The target is a bacterial ACP phosphodiesterase.

Target sequence: MNYLAHLFFADDNSQSRIGNLLGDFCRGVDIKSLPEAVQLGLRQHRAVDAFTDHSAEVLAAKQYFSAERRRFAGIAIDMLFDHFLIRHWATFHPQPFNLYTKQLYQKLQTDLPQMPASMQPTVSAIIRQDWFLSYADINQLGHALDRVAQRIRFANQFAGAAADIQAHYVELEQLFLQFFPRLQQHVQQQHWLTAEKPAR

Starting minibinder sequence: QVFTFPDADGRLVTQEELRREIQSAQRAYMAYVERARRRGPGAPRRVAEARARYRRVLDAFNEAGGDPERLARAYRELRAFRRFVRE

Backbone model:
């Protein structure tokens, strides 16, 4: 999953938001020095990604990409699933999307000084440039995929990912709608299993 | 962060009731698409229309911003969508 989905599962507090984003920014970070609630959020981030990467829906979604791009399809699917989460937001969250993101950006702005330095530039850009609004538009998503392709040494192979998505948009949307409730259920069960800390 | 809004008859629709109605509409949409796929190639226009109606509902709720009038209009679109996919 990408940034929006990971924040979707965070608790409404700074340490949970930081922990759930931290999974993409761990290089050079001393994880054990971080608050325990941040480490719990990081564990949730990794559990979400592990469940996602092994799901039948995601494996099926990868088959809609050409063989030469299938190795990188996971990156495209992570971004595409944030797009579908926004397009189907009212199904999964009680607050309207524009109200949710306005409040989320205010909270992330307050969280910024508490984040590891490796996270701050990206989170600041998310807020300033309103990334989550741009993910709602399939053309803006295509531009974001093209920017990712430019950073990959074999960009021509990944650059066709937007075309694969457009050709199979309805099928990929149905896979997301089957997948995301299962992910929510898995995360909820994980909270049951990790809600209590052992006494020392 | 709790909100309510009036329906067409003036009855207050709660946030929990709205959530259940939206989830029910999503299930109805998926069932409609699945039935249309089973009917064969003659159904693409009906699927496209159902998807367009469902899309308008979701967009209206995404953009409502907690405004009771916008929520009420989006709720009317939701109810119209449910009638469309029923028959």
């Amino acid at each position: 999953m990408n940034y929006l989905a990971h924040l979707f599962f965070a608790d409404d507090n700074s340490q949970s938001r930081i922990g759930n984003l931290l999974g993409d920014f761990c290089r050079g970070v001393d994880i054990k020095s971080l608050p325990e609630a941040v480490q719990l959020g990081l564990r949730q981030h990794r559990a979400v990604d592990a469940f996602t990467d092994h799901s039948a829906e995601v494996l099926a979604a990868k088959q809609y990409f050409s063989a030469e791009r299938r190795r990188f399809a996971g990156i495209a699917i992570d971004m595409l699933f944030d797009h579908f989460l926004i397009r189907h937001w009212a199904t999964f969250h009680p607050q309207p999307f524009n109200l949710y993101t306005k409040q989320l950006y205010q909270k992330l702005q307050t969280d910024l000084p508490q984040m590891p330095a490796s996270m701050q530039p990206t989170v600041s850009a998310i807020i300033r440039q309103d990334w989550f609004l741009s993910y709602a538009d399939i053309n803006q998503l295509g531009h974001a995929l093209d920017r990712v392709a430019q950073r990959i040494r074999f960009a021509n192979q990944f650059a066709g990912a937007a075309a694969d998505i457009q050709a199979h948009y309805v099928e990929l949307e149905q896979l997301f709608l089957q997948f995301f409730p299962r992910l929510q259920q898995h995360v909820q069960q994980q909270h049951w299993l990790t809600a209590e800390k052992p006494a020392r | 962060q709790v909100f309510t809004f009036p329906d067409a008859d003036g009855r207050l629709v709660t946030q929990e009731e709205l959530r259940r109605e939206i989830q029910s509409a999503q299930r109805a949409y998926m069932a409609y698409v699945e039935r249309a796929r089973r009917r064969g190639p003659g159904a693409p226009r009906r699927v496209a229309e159902a998807r367009a109606r469902y899309r308008r509902v979701l967009d209206a709720f995404n953009e409502a911003g907690g405004d009771p009038e916008r929520l009420a209009r989006a709720y009317r679109e939701l109810r119209a969508f449910r009638r469309f996919v029923r028959e």

All structures and binding effects described here are computed estimates, and none has been tested by experiment.

Round 1 puts threonine in place of Asn62, in the binder's second helix. The asparagine hydrogen-bonds to the backbone of target Ile86 and rests against Phe97, while its own backbone bonds to those of Phe97 and Asn98. As modeled, the mutation appears to impair binding severely, so the starting design remains the current lead. No reliable bound arrangement emerges, but threonine, shorter and branched near the backbone, probably cannot reproduce asparagine's fit.

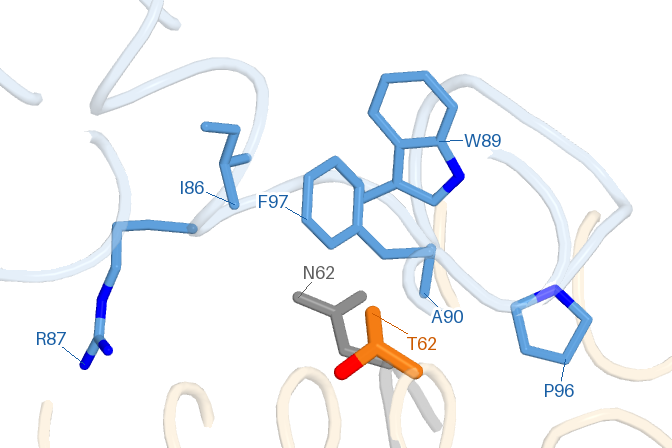
Threonine (orange) in place of Asn62 (gray), overlaid on the earlier design's pose, with target residues including Ile86 and Phe97 in blue. Each close-up shows one of several predicted models, with close polar atoms joined by dashes; some don't hold up in repeat predictions, and the text doesn't count them.

Round 2 tries glutamate in place of Asp59, a second-helix residue that forms a salt bridge with target Arg87. Carrying it, the binder is predicted to attach far less firmly, and its placement becomes uncertain. Glutamate keeps the charge but adds a carbon, which suggests that reach matters here.

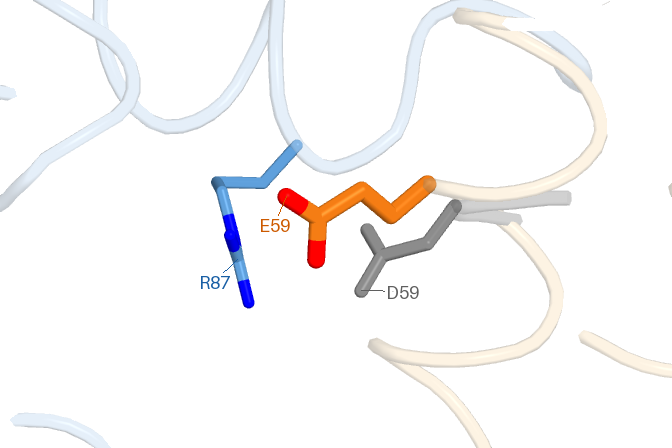
Glutamate in place of Asp59, beside target Arg87.

Round 3 puts tyrosine in place of Arg51, which extends from the second helix to lie against target Tyr169 and Val170. The predicted change in binding is a decrease. The new contacts cannot be read with confidence, though a rigid, neutral ring may be a poor substitute for a long, positive side chain.

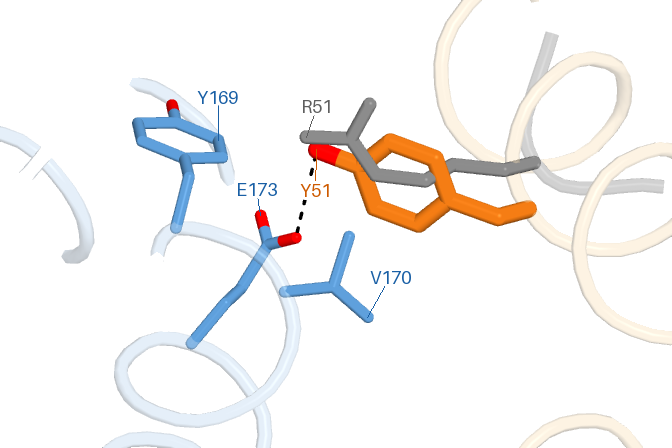
Tyrosine in place of Arg51, with target Tyr169, Val170 and Glu173.

Round 4 moves to the first helix, with isoleucine in place of Val33, which only grazes target Gln174. Edited this way, the binder is expected to bind about as strongly, and the mutation is not kept. Isoleucine makes the same marginal contact, while binder Gln26 loses touch with target Thr91. The position seems too peripheral for an extra carbon to matter.

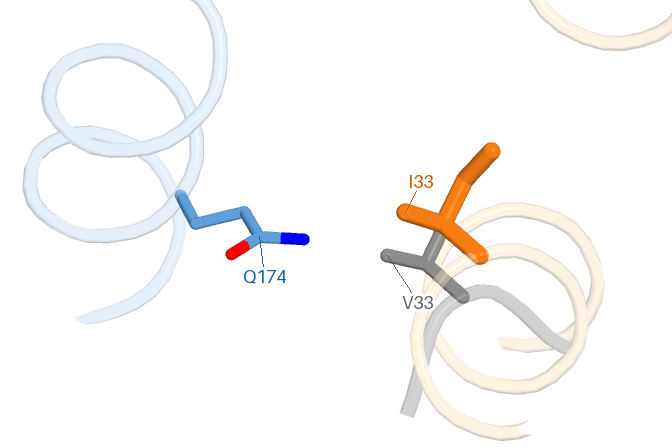
Isoleucine in place of Val33, near target Gln174.

Round 5 returns to the salt bridge with target Arg87, putting tyrosine in place of Asp59. With this included, the binder is predicted to underperform the current lead by a wide margin. There is no dependable model of the complex, but tyrosine removes the charge and adds bulk where space may be limited.

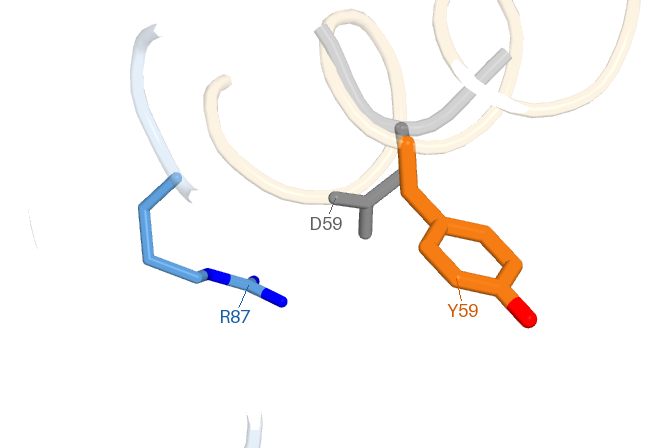
Tyrosine in place of Asp59, beside target Arg87.

Round 6 tests asparagine in place of Asp59, again opposite target Arg87. Predicted affinity falls relative to the current lead, though less than with glutamate or tyrosine, and the binding geometry is unresolved. Asparagine keeps aspartate's size without its charge, so together these variants suggest that both properties count.

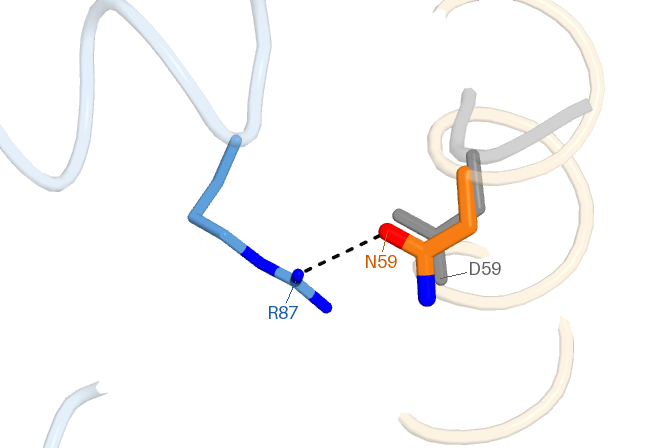
Asparagine in place of Asp59, beside target Arg87.

Round 7 introduces lysine in place of Arg51, the binder's contact with target Tyr169 and Val170. In the model, this appears to impair binding. No trustworthy pose shows why, but positive charge alone seems insufficient. Arginine's longer reach and flat, charged tip may offer something that neither lysine nor tyrosine does.

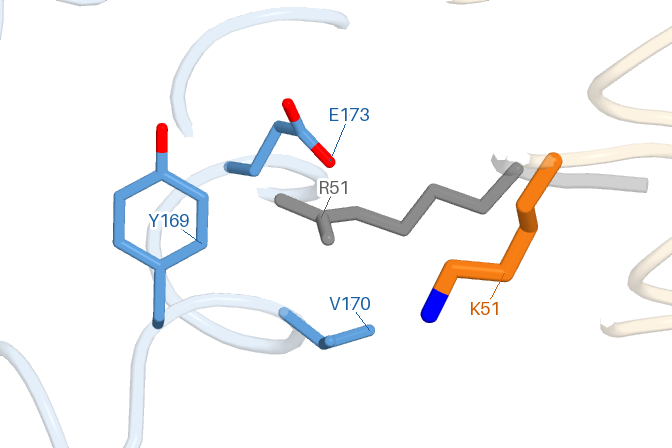
Lysine in place of Arg51, with target Tyr169, Val170 and Glu173.

Round 8 puts valine in place of Gly66, a binder loop residue that just brushes target Pro96. Carrying valine, the binder is expected to attach less firmly, with no clear position on the target. Glycine allows backbone angles that valine resists, so the mutation may distort the loop beside the second helix.

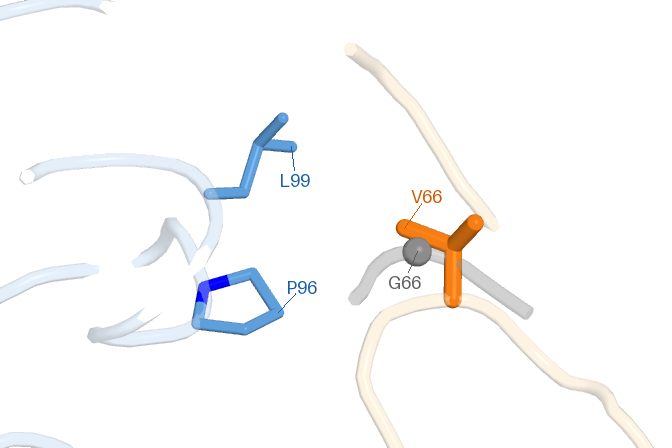
Valine in place of Gly66, near target Pro96 and Leu99.

Round 9 tries lysine in place of Phe3, which sits in a loop near the binder's amino terminus and leans on target Pro96. The computed effect is a decrease in binding. Where lysine would settle is unclear, but aromatic rings pair well with proline, and a flexible, charged chain probably gives up that nonpolar contact.

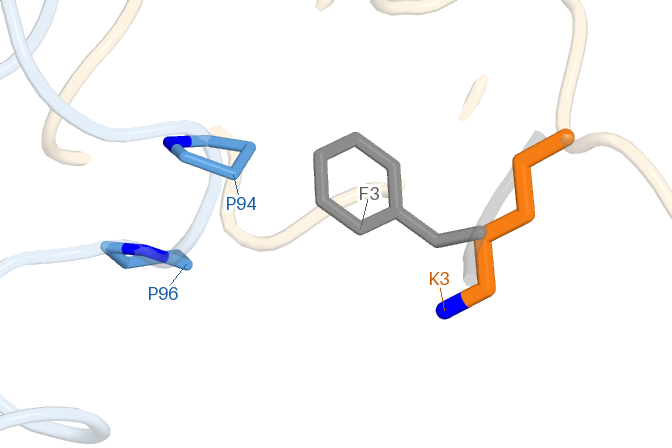
Lysine in place of Phe3, near target Pro94 and Pro96.

Round 10 puts threonine in place of Phe61, whose ring projects from the second helix onto target Ala90. With this mutation, the binder is predicted to bind less strongly. The modeled complex is too uncertain to inspect, but threonine is plausibly too small to cover the alanine.

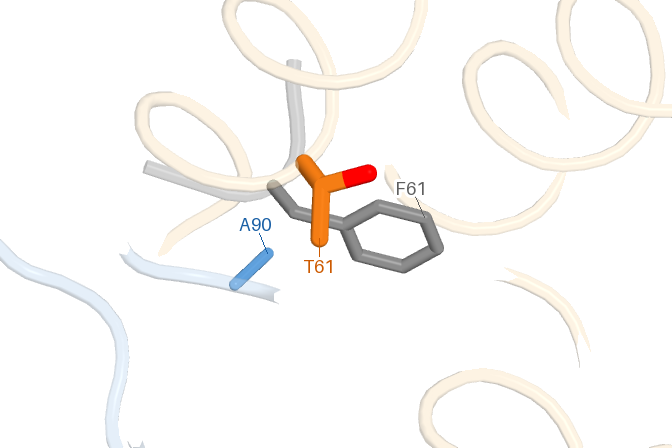
Threonine in place of Phe61, beside target Ala90.

Round 11 tests alanine in place of Gln15, a first-helix residue that touches target Pro94. The binder is expected to track the current lead closely, and glutamine is retained. Alanine makes no consistent contact with the target, suggesting that the original one contributes little in this design.

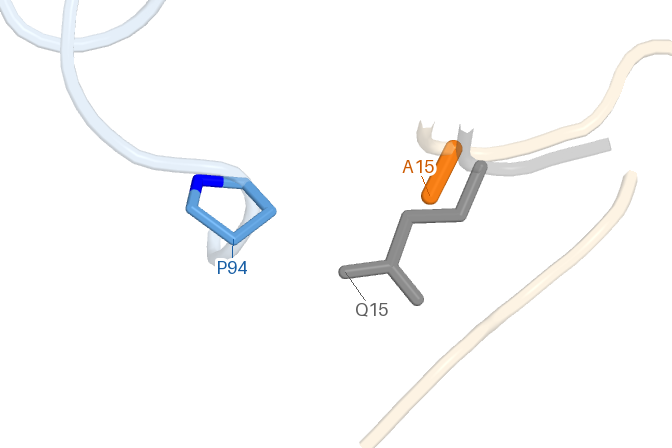
Alanine in place of Gln15, near target Pro94.

Round 12 puts serine in place of Phe61, the ring over target Ala90. Computed affinity drops below that of the current lead, again without a well-defined complex. Serine and threonine both trade a broad ring for a small polar group, which points to lost packing as the likely cost.

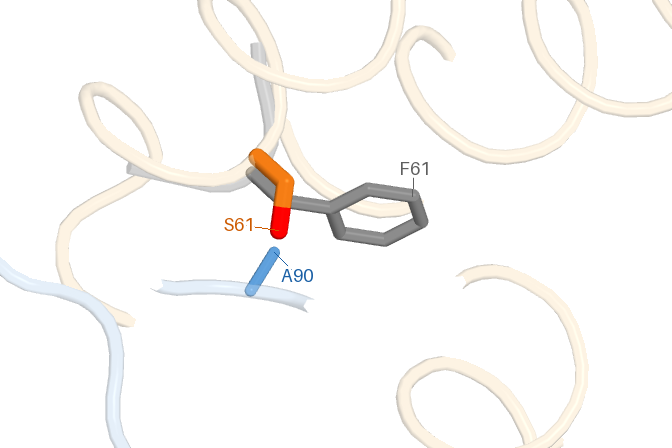
Serine in place of Phe61, beside target Ala90.

Round 13 introduces glutamine in place of Leu58, a second-helix residue lying against target His88. As modeled, it appears to enhance binding greatly, and this variant becomes the current lead. Gln58 hydrogen-bonds to target Arg87 and His88, bonds to the Arg87 backbone as well, and nestles against that arginine. Elsewhere, binder Gln15 loses its contact with target Pro94. The likely explanation for the gain is that glutamine's amide can both donate and accept hydrogen bonds, satisfying polar groups that leucine could only cover.

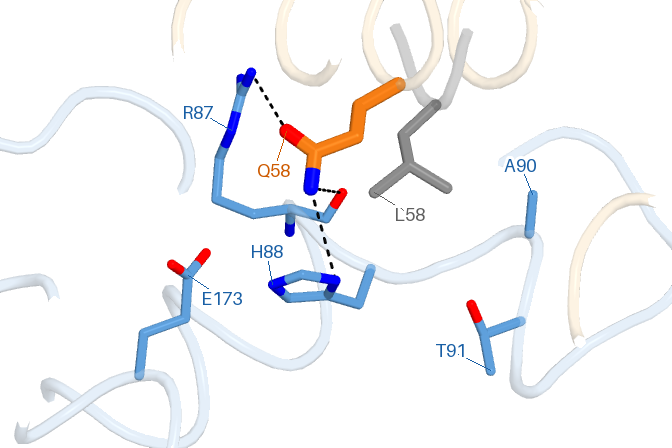
Glutamine in place of Leu58, with target residues including Arg87 and His88.

Round 14 keeps Gln58 and adds tyrosine in place of Phe61, the neighbor of target Ala90. Carrying both, the binder is predicted to attach more firmly, and it becomes the current lead. Tyr61 still covers Ala90 and also reaches target Pro96. Binder Gln15 now touches Pro96 too and hydrogen-bonds to the target backbone at Pro94, while binder Arg19 bonds to it at Ala90.

Some contacts are lost: binder Phe3 leaves Pro96, binder Arg55 stops packing against target Arg87, and binder Asn62 loses its backbone bond to target Phe97. Unlike serine or threonine, tyrosine adds a hydroxyl while preserving the ring, so the benefit may come from extended packing and the adjustments around it.

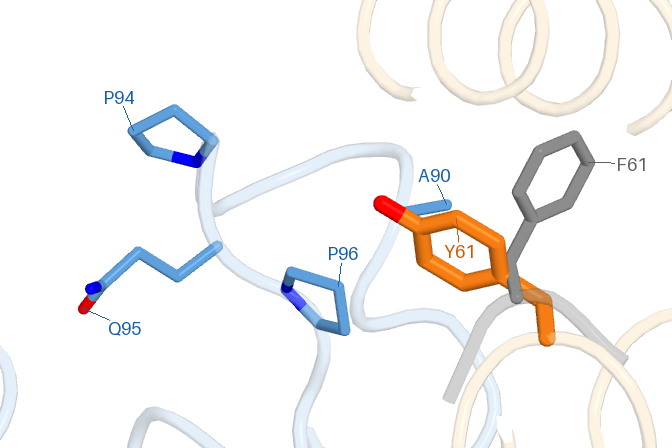
Tyrosine in place of Phe61, with target Ala90, Pro94, Gln95 and Pro96.

Round 15 puts glutamine in place of Met30, which meets target Leu177 from the first helix. The predicted change is a decrease in binding, so methionine stays. Glutamine still reaches Leu177, but binder Arg37 loses a hydrogen bond to target Gln174. That loss may contribute, and a polar amide is probably a poorer partner for leucine than the nonpolar methionine.

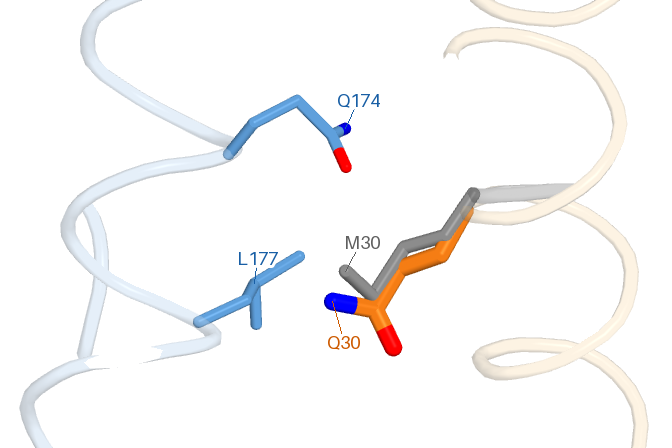
Glutamine in place of Met30, near target Gln174 and Leu177.

Round 16 tries tyrosine in place of Phe3, which in the current lead rests on target Leu99. So edited, the binder is expected to bind about as strongly, and the mutation is not carried forward. Tyrosine keeps the Leu99 contact. Binder Gln26 gains a hydrogen bond to target His88, while binder Arg37 loses a salt bridge with target Glu171. These shifts may offset each other, and either ring seems to serve.

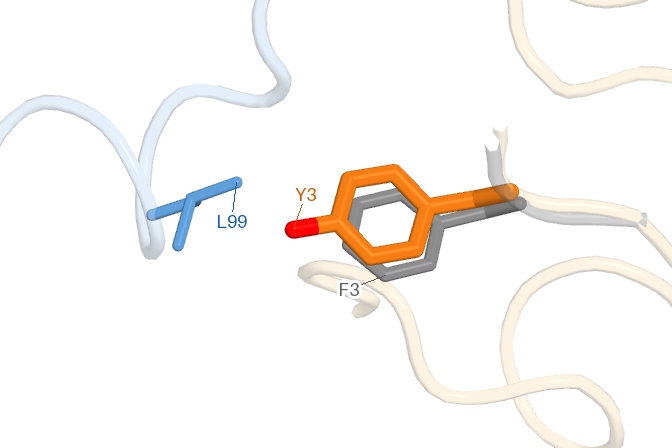
Tyrosine in place of Phe3, beside target Leu99.

The best design overall carries glutamine in place of Leu58 and tyrosine in place of Phe61. It is predicted to bind far better than the starting design, with a confidently modeled interface.

Final sequence: QVFTFPDADGRLVTQEELRREIQSAQRAYMAYVERARRRGPGAPRRVAEARARYRRVQDAYNEAGGDPERLARAYRELRAFRRFVRE

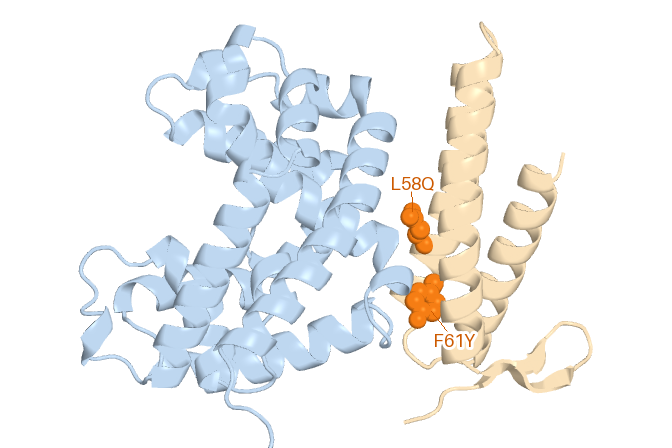
The whole final complex, with the target in pale blue, the binder in pale orange, and binder Gln58 and Tyr61 as orange spheres.

The predictions favor a binder whose second helix closely matches the target from Ile86 to Asn98. They prefer a hydrogen-bonding glutamine at binder position 58 for target Arg87 and His88, a short, negative aspartate at 59 for Arg87, and an aromatic ring at 61, best of all tyrosine, for Ala90 and Pro96. They also favor keeping asparagine at 62 to engage the target backbone.

Around that core, they favor arginine at binder position 51 against target Tyr169, nonpolar methionine at 30 against Leu177, an aromatic ring at 3, and glycine at 66. Binder positions 15 and 33 tolerate the mutations tried, although Gln15 is tested only before it gains its hydrogen bond. The changes to avoid are enlarging or neutralizing binder Asp59, removing the rings at 3 or 61, and placing a polar group opposite target Leu177. Even swaps that preserve charge, at 51 and 59, are predicted to weaken binding.